The target is an ABC transporter from Vibrio, possibly just one domain of it.

Target sequence: MDKQVAMCVLRERKQKAFDEVCHTFRATENMTNIANQAGMSPTMLRNKLNPEQPHVLSPVELLLITKASGNHTLINSLLLDL

Starting binder sequence: MNFEELIEKYGEELTVALIAVIVKGFFTNDYEEAEKALDKVAEEQIKASPDSKEKIEEAKEIAKEILRQLES

Backbone model:
Amino acid sequence: MDKQVAMCVLRERKQKAFDEVCHTFRATENMTNIANQAGMSPTMLRNKLNPEQPHVLSPVELLLITKASGNHTLINSLLLDL
Amino acid sequence: MNFEELIEKYGEELTVALIAVIVKGFFTNDYEEAEKALDKVAEEQIKASPDSKEKIEEAKEIAKEILRQLES
């Protein structure tokens, strides 16, 4: 069960957009505050938002960090018809 | 249609439920199971609010289209 490999297979086309938004989210949001609200350590959140790491967000984690931040860009990067 | 527009049109509860299924399908690469789960979410929402059946089915079909786009 290697979700990092599955994400790479899921898309060079789509993965690049999601990866860029993850990078921006890490750089602009308060990782400590959001991680606390999402039930994970700030280090783990940073790792899950880092495209170079093998960790992936679960669906619940993605939705929780979206709610905690008010920043919808992660979810919107997966919605192709904007 | 983005996340904000979906919430505005279909409400937060229905939108979040459908989006959670789509996200799971994307990360697990199990789109067949995700489509079944979309049907189940819609059935449960219709049971809770029968008067909203047409709107819930419309949202479900949009979610299926998003899921298929993610698969391609």
């Amino acid at each position: 069960m290697d979700k990092q490999v599955a994400m790479c297979v899921l898309r060079e086309r789509k993965q690049k957009a999601f990866d860029e938004v993850c990078h921006t989210f890490r750089a602009t949001e308060n990782m400590t505050n959001i991680a606390n609200q999402a039930g994970m350590s700030p280090t783990m959140l940073r790792n899950k938002l880092n495209p170079e790491q093998p960790h992936v967000l679960s669906p619940v984690e993605l939705l929780l960090i979206t709610k905690a931040s008010g920043n919808h860009t992660l979810i919107n990067s997966l919605l192709l018809d904007l | 249609m983005n996340f904000e527009e979906l919430i505005e049109k279909y409400g937060e509860e229905l939108t979040v439920a459908l989006i959670a299924v789509i996200v799971k399908g994307f990360f697990t690469n199990d789109y067949e199971e995700a489509e079944k789960a979309l049907d189940k979410v819609a059935e449960e929402q219709i049971k809770a609010s029968p008067d909203s059946k047409e709107k819930i089915e419309e949202a479900k079909e949009i979610a299926k289209e998003i899921l298929r786009q993610l698969e391609s």

Every structure and outcome here is a prediction, with no affinity measurement behind it.

The first round changes the binder's Ala20 to Leu and Ser72 to Gln. Ala20, in helix 2, grazes the target's Pro59 and Leu63, while Ser72, in the terminal loop, makes no steady contact. Computed binding is about unchanged. The model cannot place this variant reliably, and the starting design remains the baseline, the running best on which each round builds.

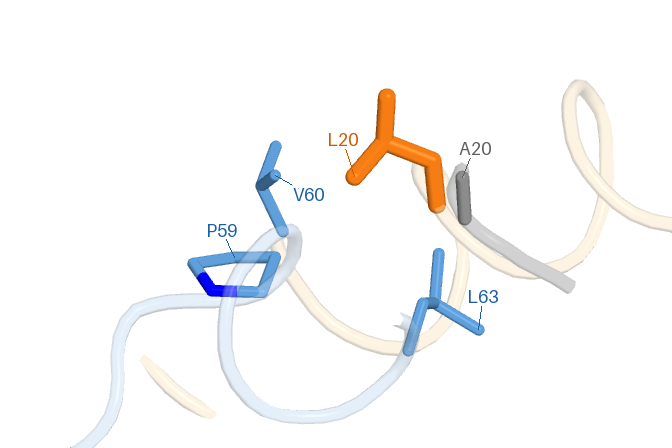
Ala20 to Leu, with the old side chain in gray, the new one in orange and the target's Pro59, Val60 and Leu63 in blue. Here and below, any dashes link polar atoms that lie close in one sampled model; the description keeps to bonds found in a majority of the models.

Round 2 takes Phe27 to Met and Leu70 to Phe. Phe27, in helix 2, rests on the target's Pro59 and Leu62, and Leu70, in helix 4, on its Lys14 and Leu78. Predicted affinity is lower, and the pose is uncertain. Losing a rigid ring or crowding position 70 could each be responsible.

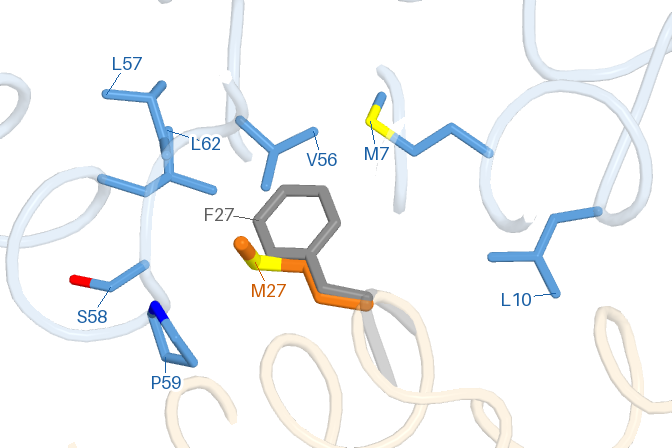
Phe27 to Met, laid onto the earlier design's pose, near the target's Leu57, Ser58, Pro59 and Leu62.

Next come Phe3 to Leu and Lys24 to Ile. Phe3, in helix 1, lies against the target's Thr66, His72 and Ile75 and makes a backbone hydrogen bond to Asn76; Lys24 touches the target's Pro59. The variant scores level with the baseline. Both replacements could preserve nonpolar contact, but no dependable pose confirms that.

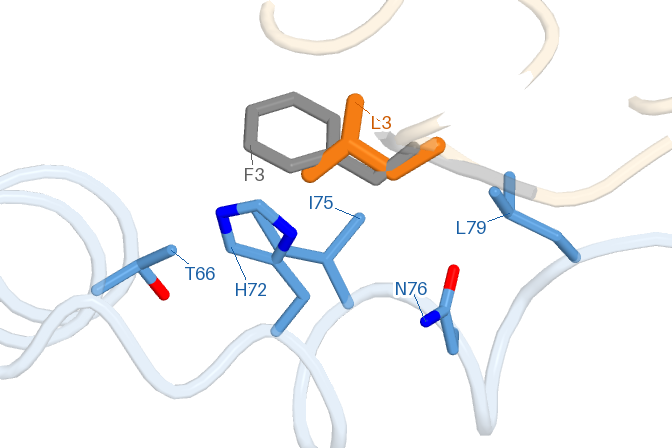
Phe3 to Leu beside the target's Thr66, His72, Ile75 and Asn76.

Round 4 changes only Phe26 to Leu, at a helix 2 position that leans on the target's Leu78. Computed binding goes down. The new contacts are unresolved, but the result suggests that hydrophobicity alone is insufficient and the ring's size or flat shape matters.

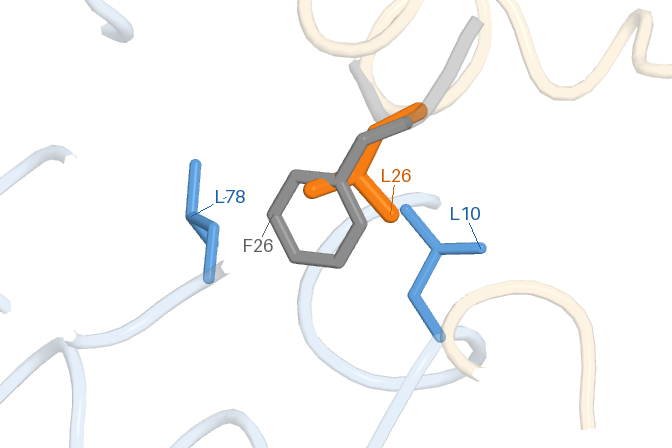
Phe26 to Leu, laid onto the earlier design's pose, with the target's Leu10 and Leu78.

Round 5 pairs Glu4 to Ala with Ile66 to Tyr. Glu4 lies against the target's His72 and hydrogen-bonds to it and Asn76, while Ile66, in helix 4, meets the target's Leu79. Predicted affinity holds steady. Ala4 only brushes His72 and Tyr66 keeps the Leu79 contact, so the lost hydrogen bonds seem dispensable, unless the tyrosine compensates.

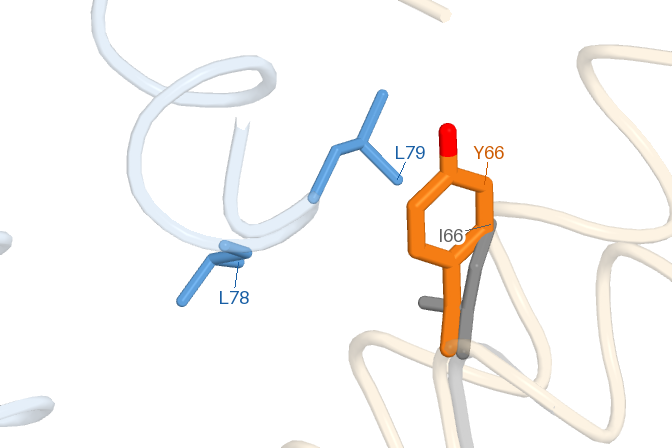
Ile66 to Tyr next to the target's Leu78 and Leu79.

In round 6 the substitutions are Asn2 to Glu, Phe3 to Ser and Ala20 to Ile. Asn2 skims the target's Asn76 and Leu79, Phe3 covers its Thr66, His72 and Ile75, and Ala20 grazes its Pro59 and Leu63. The design scores below the baseline and has no trustworthy pose. A small polar serine may leave Phe3's patch uncovered, though the other changes could contribute.

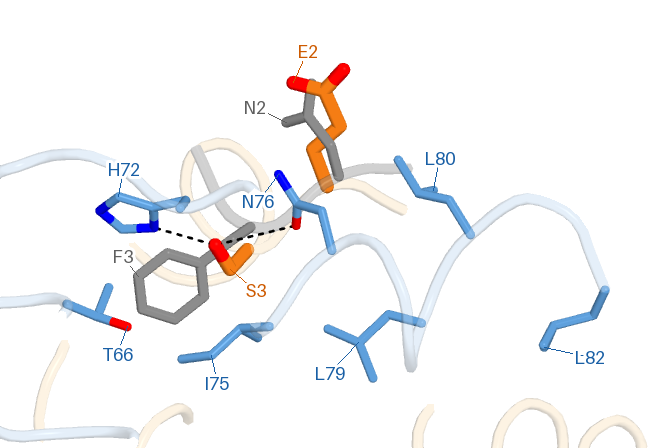
Phe3 to Ser and Asn2 to Glu, with the target's Thr66, His72, Ile75, Asn76 and Leu79.

Round 7 tries Ala20 to Leu alone, where alanine hardly reaches the target's Pro59 and Leu63. Computed binding stays about where it was. Leucine now settles against Pro59, Val60 and Leu63, a reasonable hydrophobic match, but the added contact brings no clear gain and the substitution is not kept.

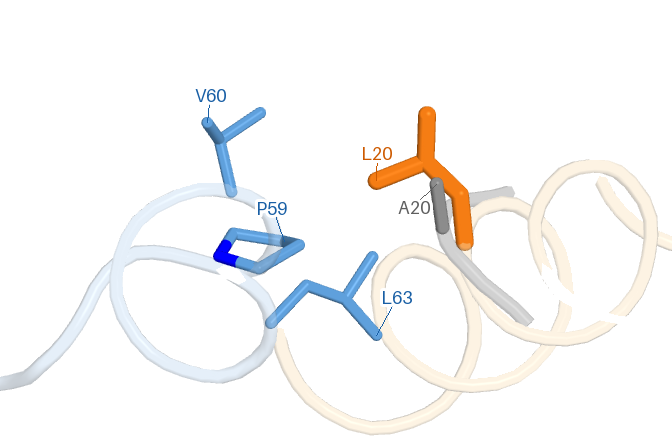
Ala20 to Leu against the target's Pro59, Val60 and Leu63.

Round 8 changes Met1 to Ile and Tyr31 to Leu. Met1 shares a backbone-to-backbone hydrogen bond with the target's Asp81, and Tyr31, in helix 3, has no persistent target contact. By the model, this variant is less likely to bind. Its placement is uncertain, and the old contacts do not explain the drop.

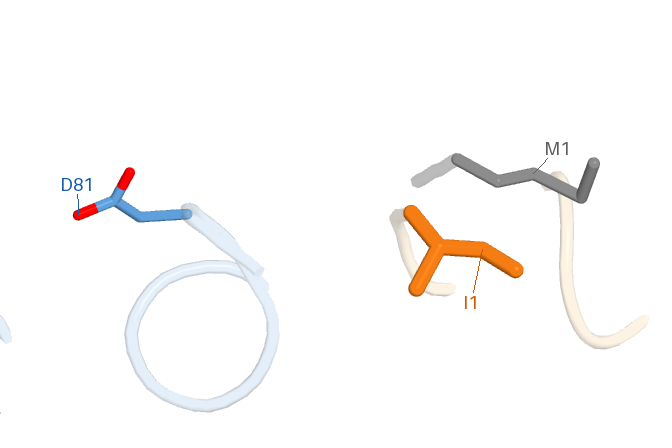
Met1 to Ile beside the target's Asp81.

Round 9 takes Val23 to Ala, in helix 2, where valine presses on the target's Pro59 and Leu62. Predicted affinity is much higher, and this becomes the baseline. Ala23 retains only the Pro59 contact, but the binder's Val16 now reaches the target's Leu63, and Phe26 reaches the target's Phe18. The branched valine probably held the helix off the surface, and a methyl group lets its neighbours seat better.

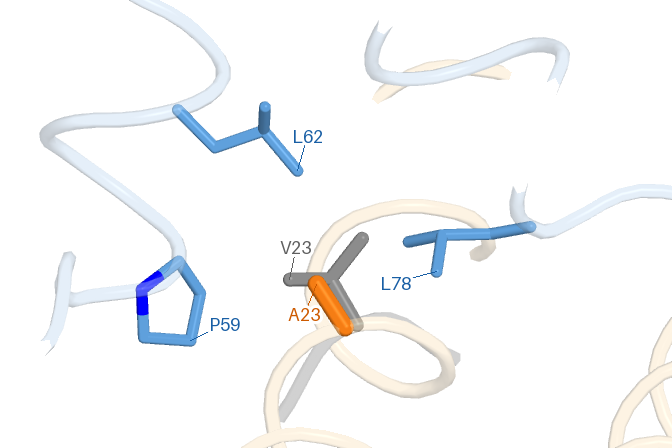
Val23 to Ala with the target's Pro59, Leu62 and Leu78.

Round 10 tests Phe27 to Ala. In the new baseline, this ring nestles among the target's Phe18, Leu57, Ser58 and Pro59. Computed binding goes down sharply, and no reliable pose emerges. Alanine presumably leaves a largely hydrophobic pocket empty, which marks Phe27 as an anchor.

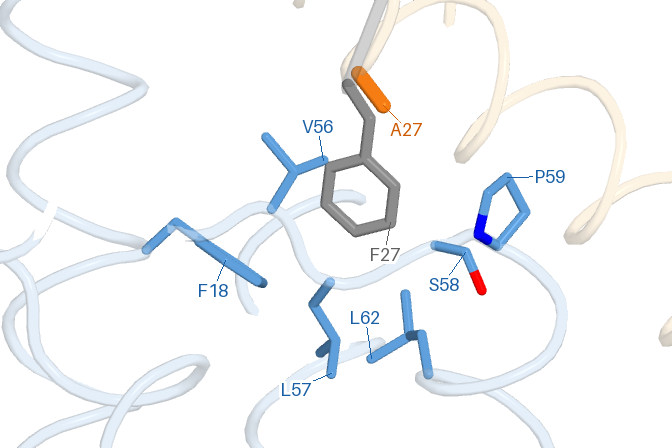
Phe27 to Ala among the target's Phe18, Leu57, Ser58 and Pro59.

Glu4 to Gln and Leu18 to Phe come together in round 11. Glu4 touches and hydrogen-bonds to the target's His72, whereas the binder's Leu18 has no regular target partner. The modelled interface is essentially as good as before. Gln4 makes only glancing contact with His72 and the new phenylalanine stays off the target, again suggesting that Glu4's hydrogen bond matters little.

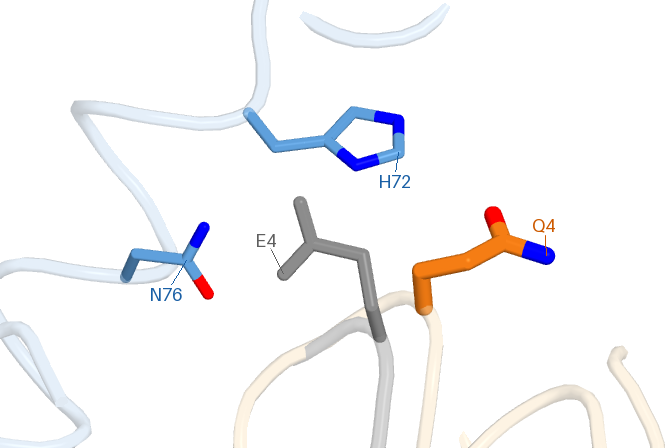
Glu4 to Gln near the target's His72 and Asn76.

Round 12 makes Phe26 to Tyr and Tyr31 to Phe. Phe26 now sits against the target's Arg11, Lys14, Gln15, Phe18 and Leu78, with a backbone hydrogen bond to Arg11, and Tyr31 also hydrogen-bonds to that arginine. The variant scores far below the baseline, with its pose unresolved. The added hydroxyl may not fit at 26, while removing the one at 31 forfeits a hydrogen bond; either could account for the loss.

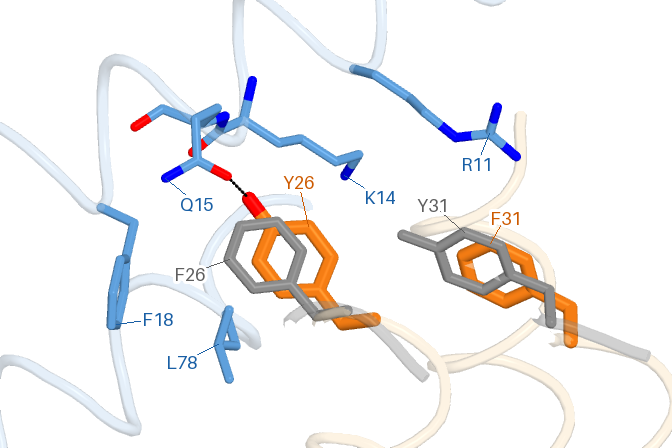
Phe26 to Tyr and Tyr31 to Phe, with the target's Arg11, Lys14, Gln15, Phe18 and Leu78.

Round 13 combines Ala23 to Leu with Glu65 to Leu. Ala23 sits on the target's Pro59, and Glu65, in helix 4, makes no lasting target contact. Predicted affinity is much lower. The model offers no firm placement, but crowding at 23 would agree with the gain from trimming valine. An effect of Leu65 cannot be excluded.

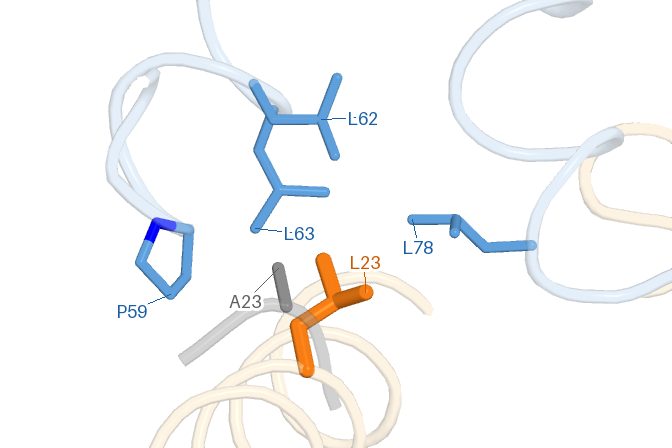
Ala23 to Leu beside the target's Pro59, Leu62, Leu63 and Leu78.

Round 14 brings Val16 to Glu, Leu18 to Phe and Ile66 to Val. Val16 contacts the target's Leu63 and Ile66 its Leu79, while Leu18 stays clear of the interface. Computed binding goes up, and all three substitutions enter the baseline.

Glu16 keeps the Leu63 contact and forms a salt bridge with the target's Lys67, as the binder's Glu12 now does too. Val66 still meets Leu79, and the phenylalanine at 18 has no steady contact. Elsewhere, the binder's Ile19 picks up Leu63 and Glu4 stops packing against the target's His72. Charge pairing with Lys67 is an attractive explanation, but no variant isolates it.

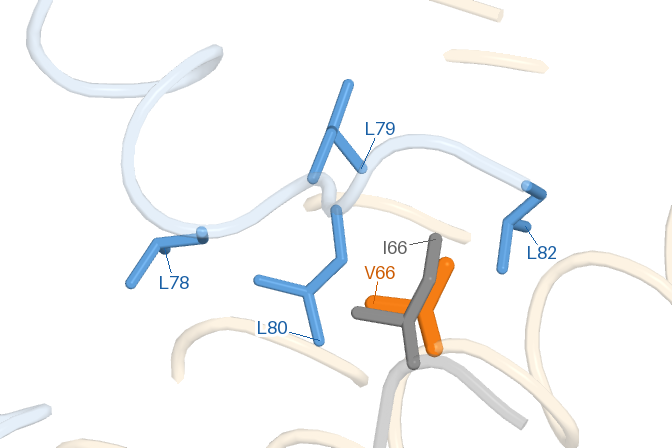
Ile66 to Val with the target's Leu78, Leu79, Leu80 and Leu82.

Round 15 changes Glu71 to Ala, in helix 4, where the glutamate just brushes the target's Arg11. Predicted affinity barely moves, and the baseline stands. Alanine makes no steady contact, so such a marginal approach between opposite charges apparently adds little.

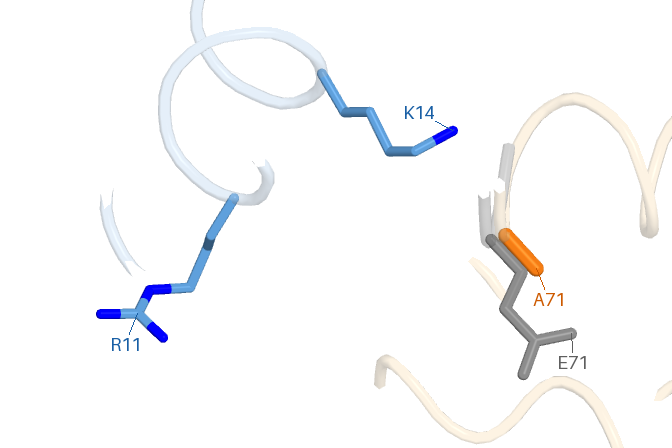
Glu71 to Ala near the target's Arg11 and Lys14.

Round 16 introduces Ala23 to Ile, Gln69 to Phe and Ser72 to Tyr. Ala23 rests on the target's Pro59; Gln69, in helix 4, lies against its Leu80 and makes a backbone hydrogen bond to its Lys14; Ser72 skims its Leu10 and Lys14. The modelled interface deteriorates badly, leaving no credible pose. Renewed bulk at 23 is a plausible cause, though the two new rings could also interfere.

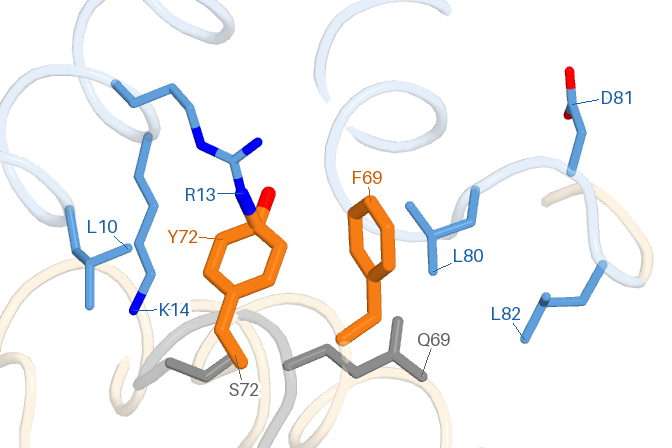
Gln69 to Phe and Ser72 to Tyr, with the target's Leu10, Lys14, Leu80 and Leu82.

In round 17, the changes are Ile22 to Tyr, Ala23 to Pro and Ser72 to Asn. Ile22 grazes the target's Leu79, Ala23 contacts its Pro59, and Ser72 lightly touches its Leu10 and Lys14. The variant is far less likely to bind, by the model, and cannot be positioned with confidence. Proline lacks the amide hydrogen a helix needs and may distort helix 2, although the tyrosine beside it could also cause crowding.

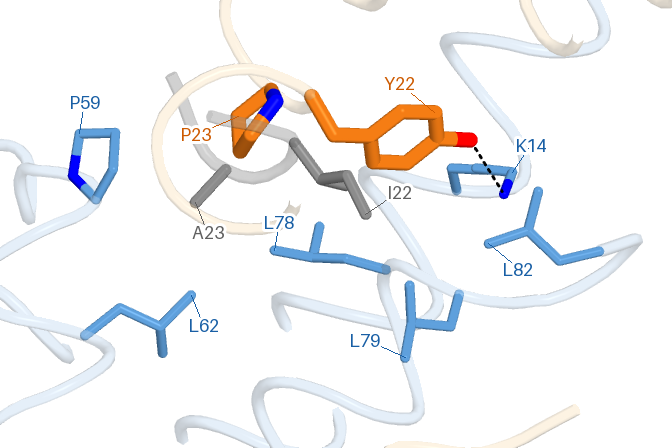
Ala23 to Pro and Ile22 to Tyr, with the target's Pro59, Leu62, Leu78 and Leu79.

Round 18 makes Glu16 to Asp, Phe27 to Tyr and Leu70 to Met. Glu16 touches the target's Leu63 and pairs with its Lys67, Phe27 occupies the site formed by its Phe18, Leu57, Ser58 and Pro59, and Leu70 meets its Leu78. Computed binding goes down.

Asp16 preserves both interactions, and Met70 keeps Leu78 while adding a backbone hydrogen bond to the target's Lys14. Tyr27 hydrogen-bonds to the Leu57 backbone but loses Phe18, and the binder's Lys24 comes off Pro59. The new hydrogen bonds may not repay the lost packing, though the substitutions cannot be judged separately.

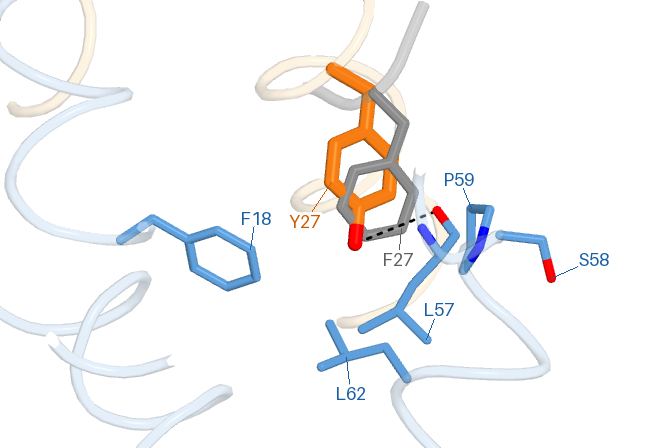
Phe27 to Tyr among the target's Phe18, Leu57, Ser58, Pro59 and Leu62.

Round 19 joins Ala20 to Leu with Gln69 to Arg. Ala20 only grazes the target's Pro59 and Leu63, while Gln69 contacts its Leu80 and makes the backbone hydrogen bond to its Lys14. The design scores above the baseline, and both substitutions are kept.

Leu20 covers the target's Pro59, Val60 and Leu63, as the binder's Ile19 lets go of Leu63. Arg69 retains glutamine's contacts and extends to the target's Leu82, probably using its long aliphatic stem. Leu20 alone was neutral in the starting design, but the background has since changed, so either substitution or both may supply the gain.

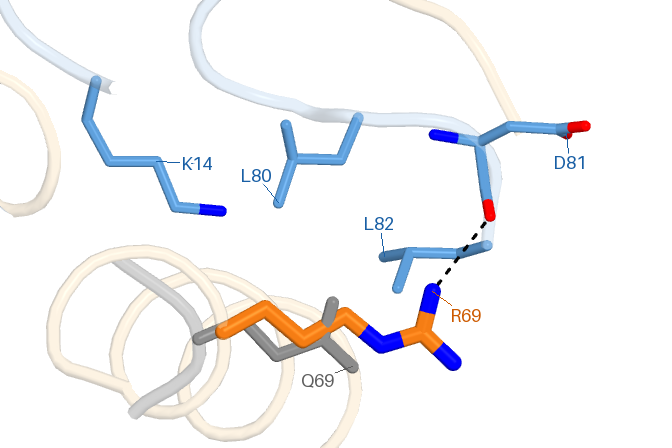
Gln69 to Arg with the target's Lys14, Leu80, Asp81 and Leu82.

That design is the overall best, with a confidently modelled interface and much higher predicted affinity than the start. It carries Val16 to Glu, Leu18 to Phe, Ala20 to Leu, Val23 to Ala, Ile66 to Val and Gln69 to Arg.

Final binder sequence: MNFEELIEKYGEELTEAFILVIAKGFFTNDYEEAEKALDKVAEEQIKASPDSKEKIEEAKEIAKEVLRRLES

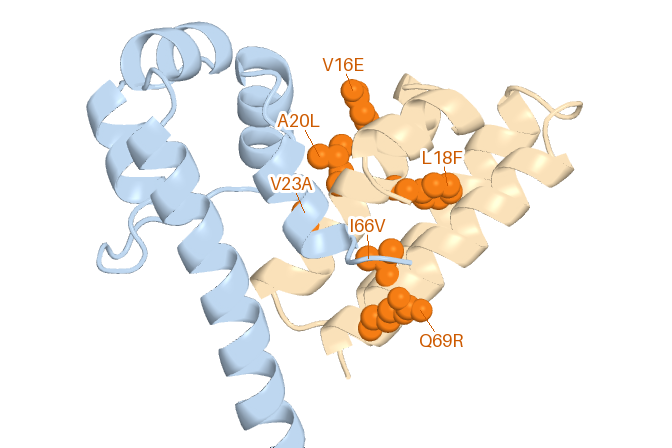
The whole final complex, with the target in pale blue, the binder in pale orange and the side chains that differ from the start as orange spheres.

For this target, the predictions favor a closely seated helix 2, with alanine at binder position 23 against the target's Pro59 and phenylalanines at 26 and 27. Phe26 spans the target's Arg11, Lys14, Gln15, Phe18 and Leu78, while Phe27 sits between its Phe18 and Leu57 to Pro59.

Around that core, the best-scoring design places hydrophobic residues on the target's nonpolar surface: Phe3 on Thr66, His72 and Ile75; Leu6, Ile19 and Val66 on Leu79; Leu20 on Pro59, Val60 and Leu63; and Leu70 on Leu78. Glutamates at 12 and 16 complement the target's Lys67, and a long side chain at 69 reaches its Leu80 and Leu82, though these features were never tested singly. Binder positions 4 and 71 appear tolerant.

The predictions argue against anything larger than alanine at 23, against proline there, and against shrinking either anchoring ring. Tyrosine at 26 or 27 and serine at 3 also merit caution, although each was tried only alongside other substitutions.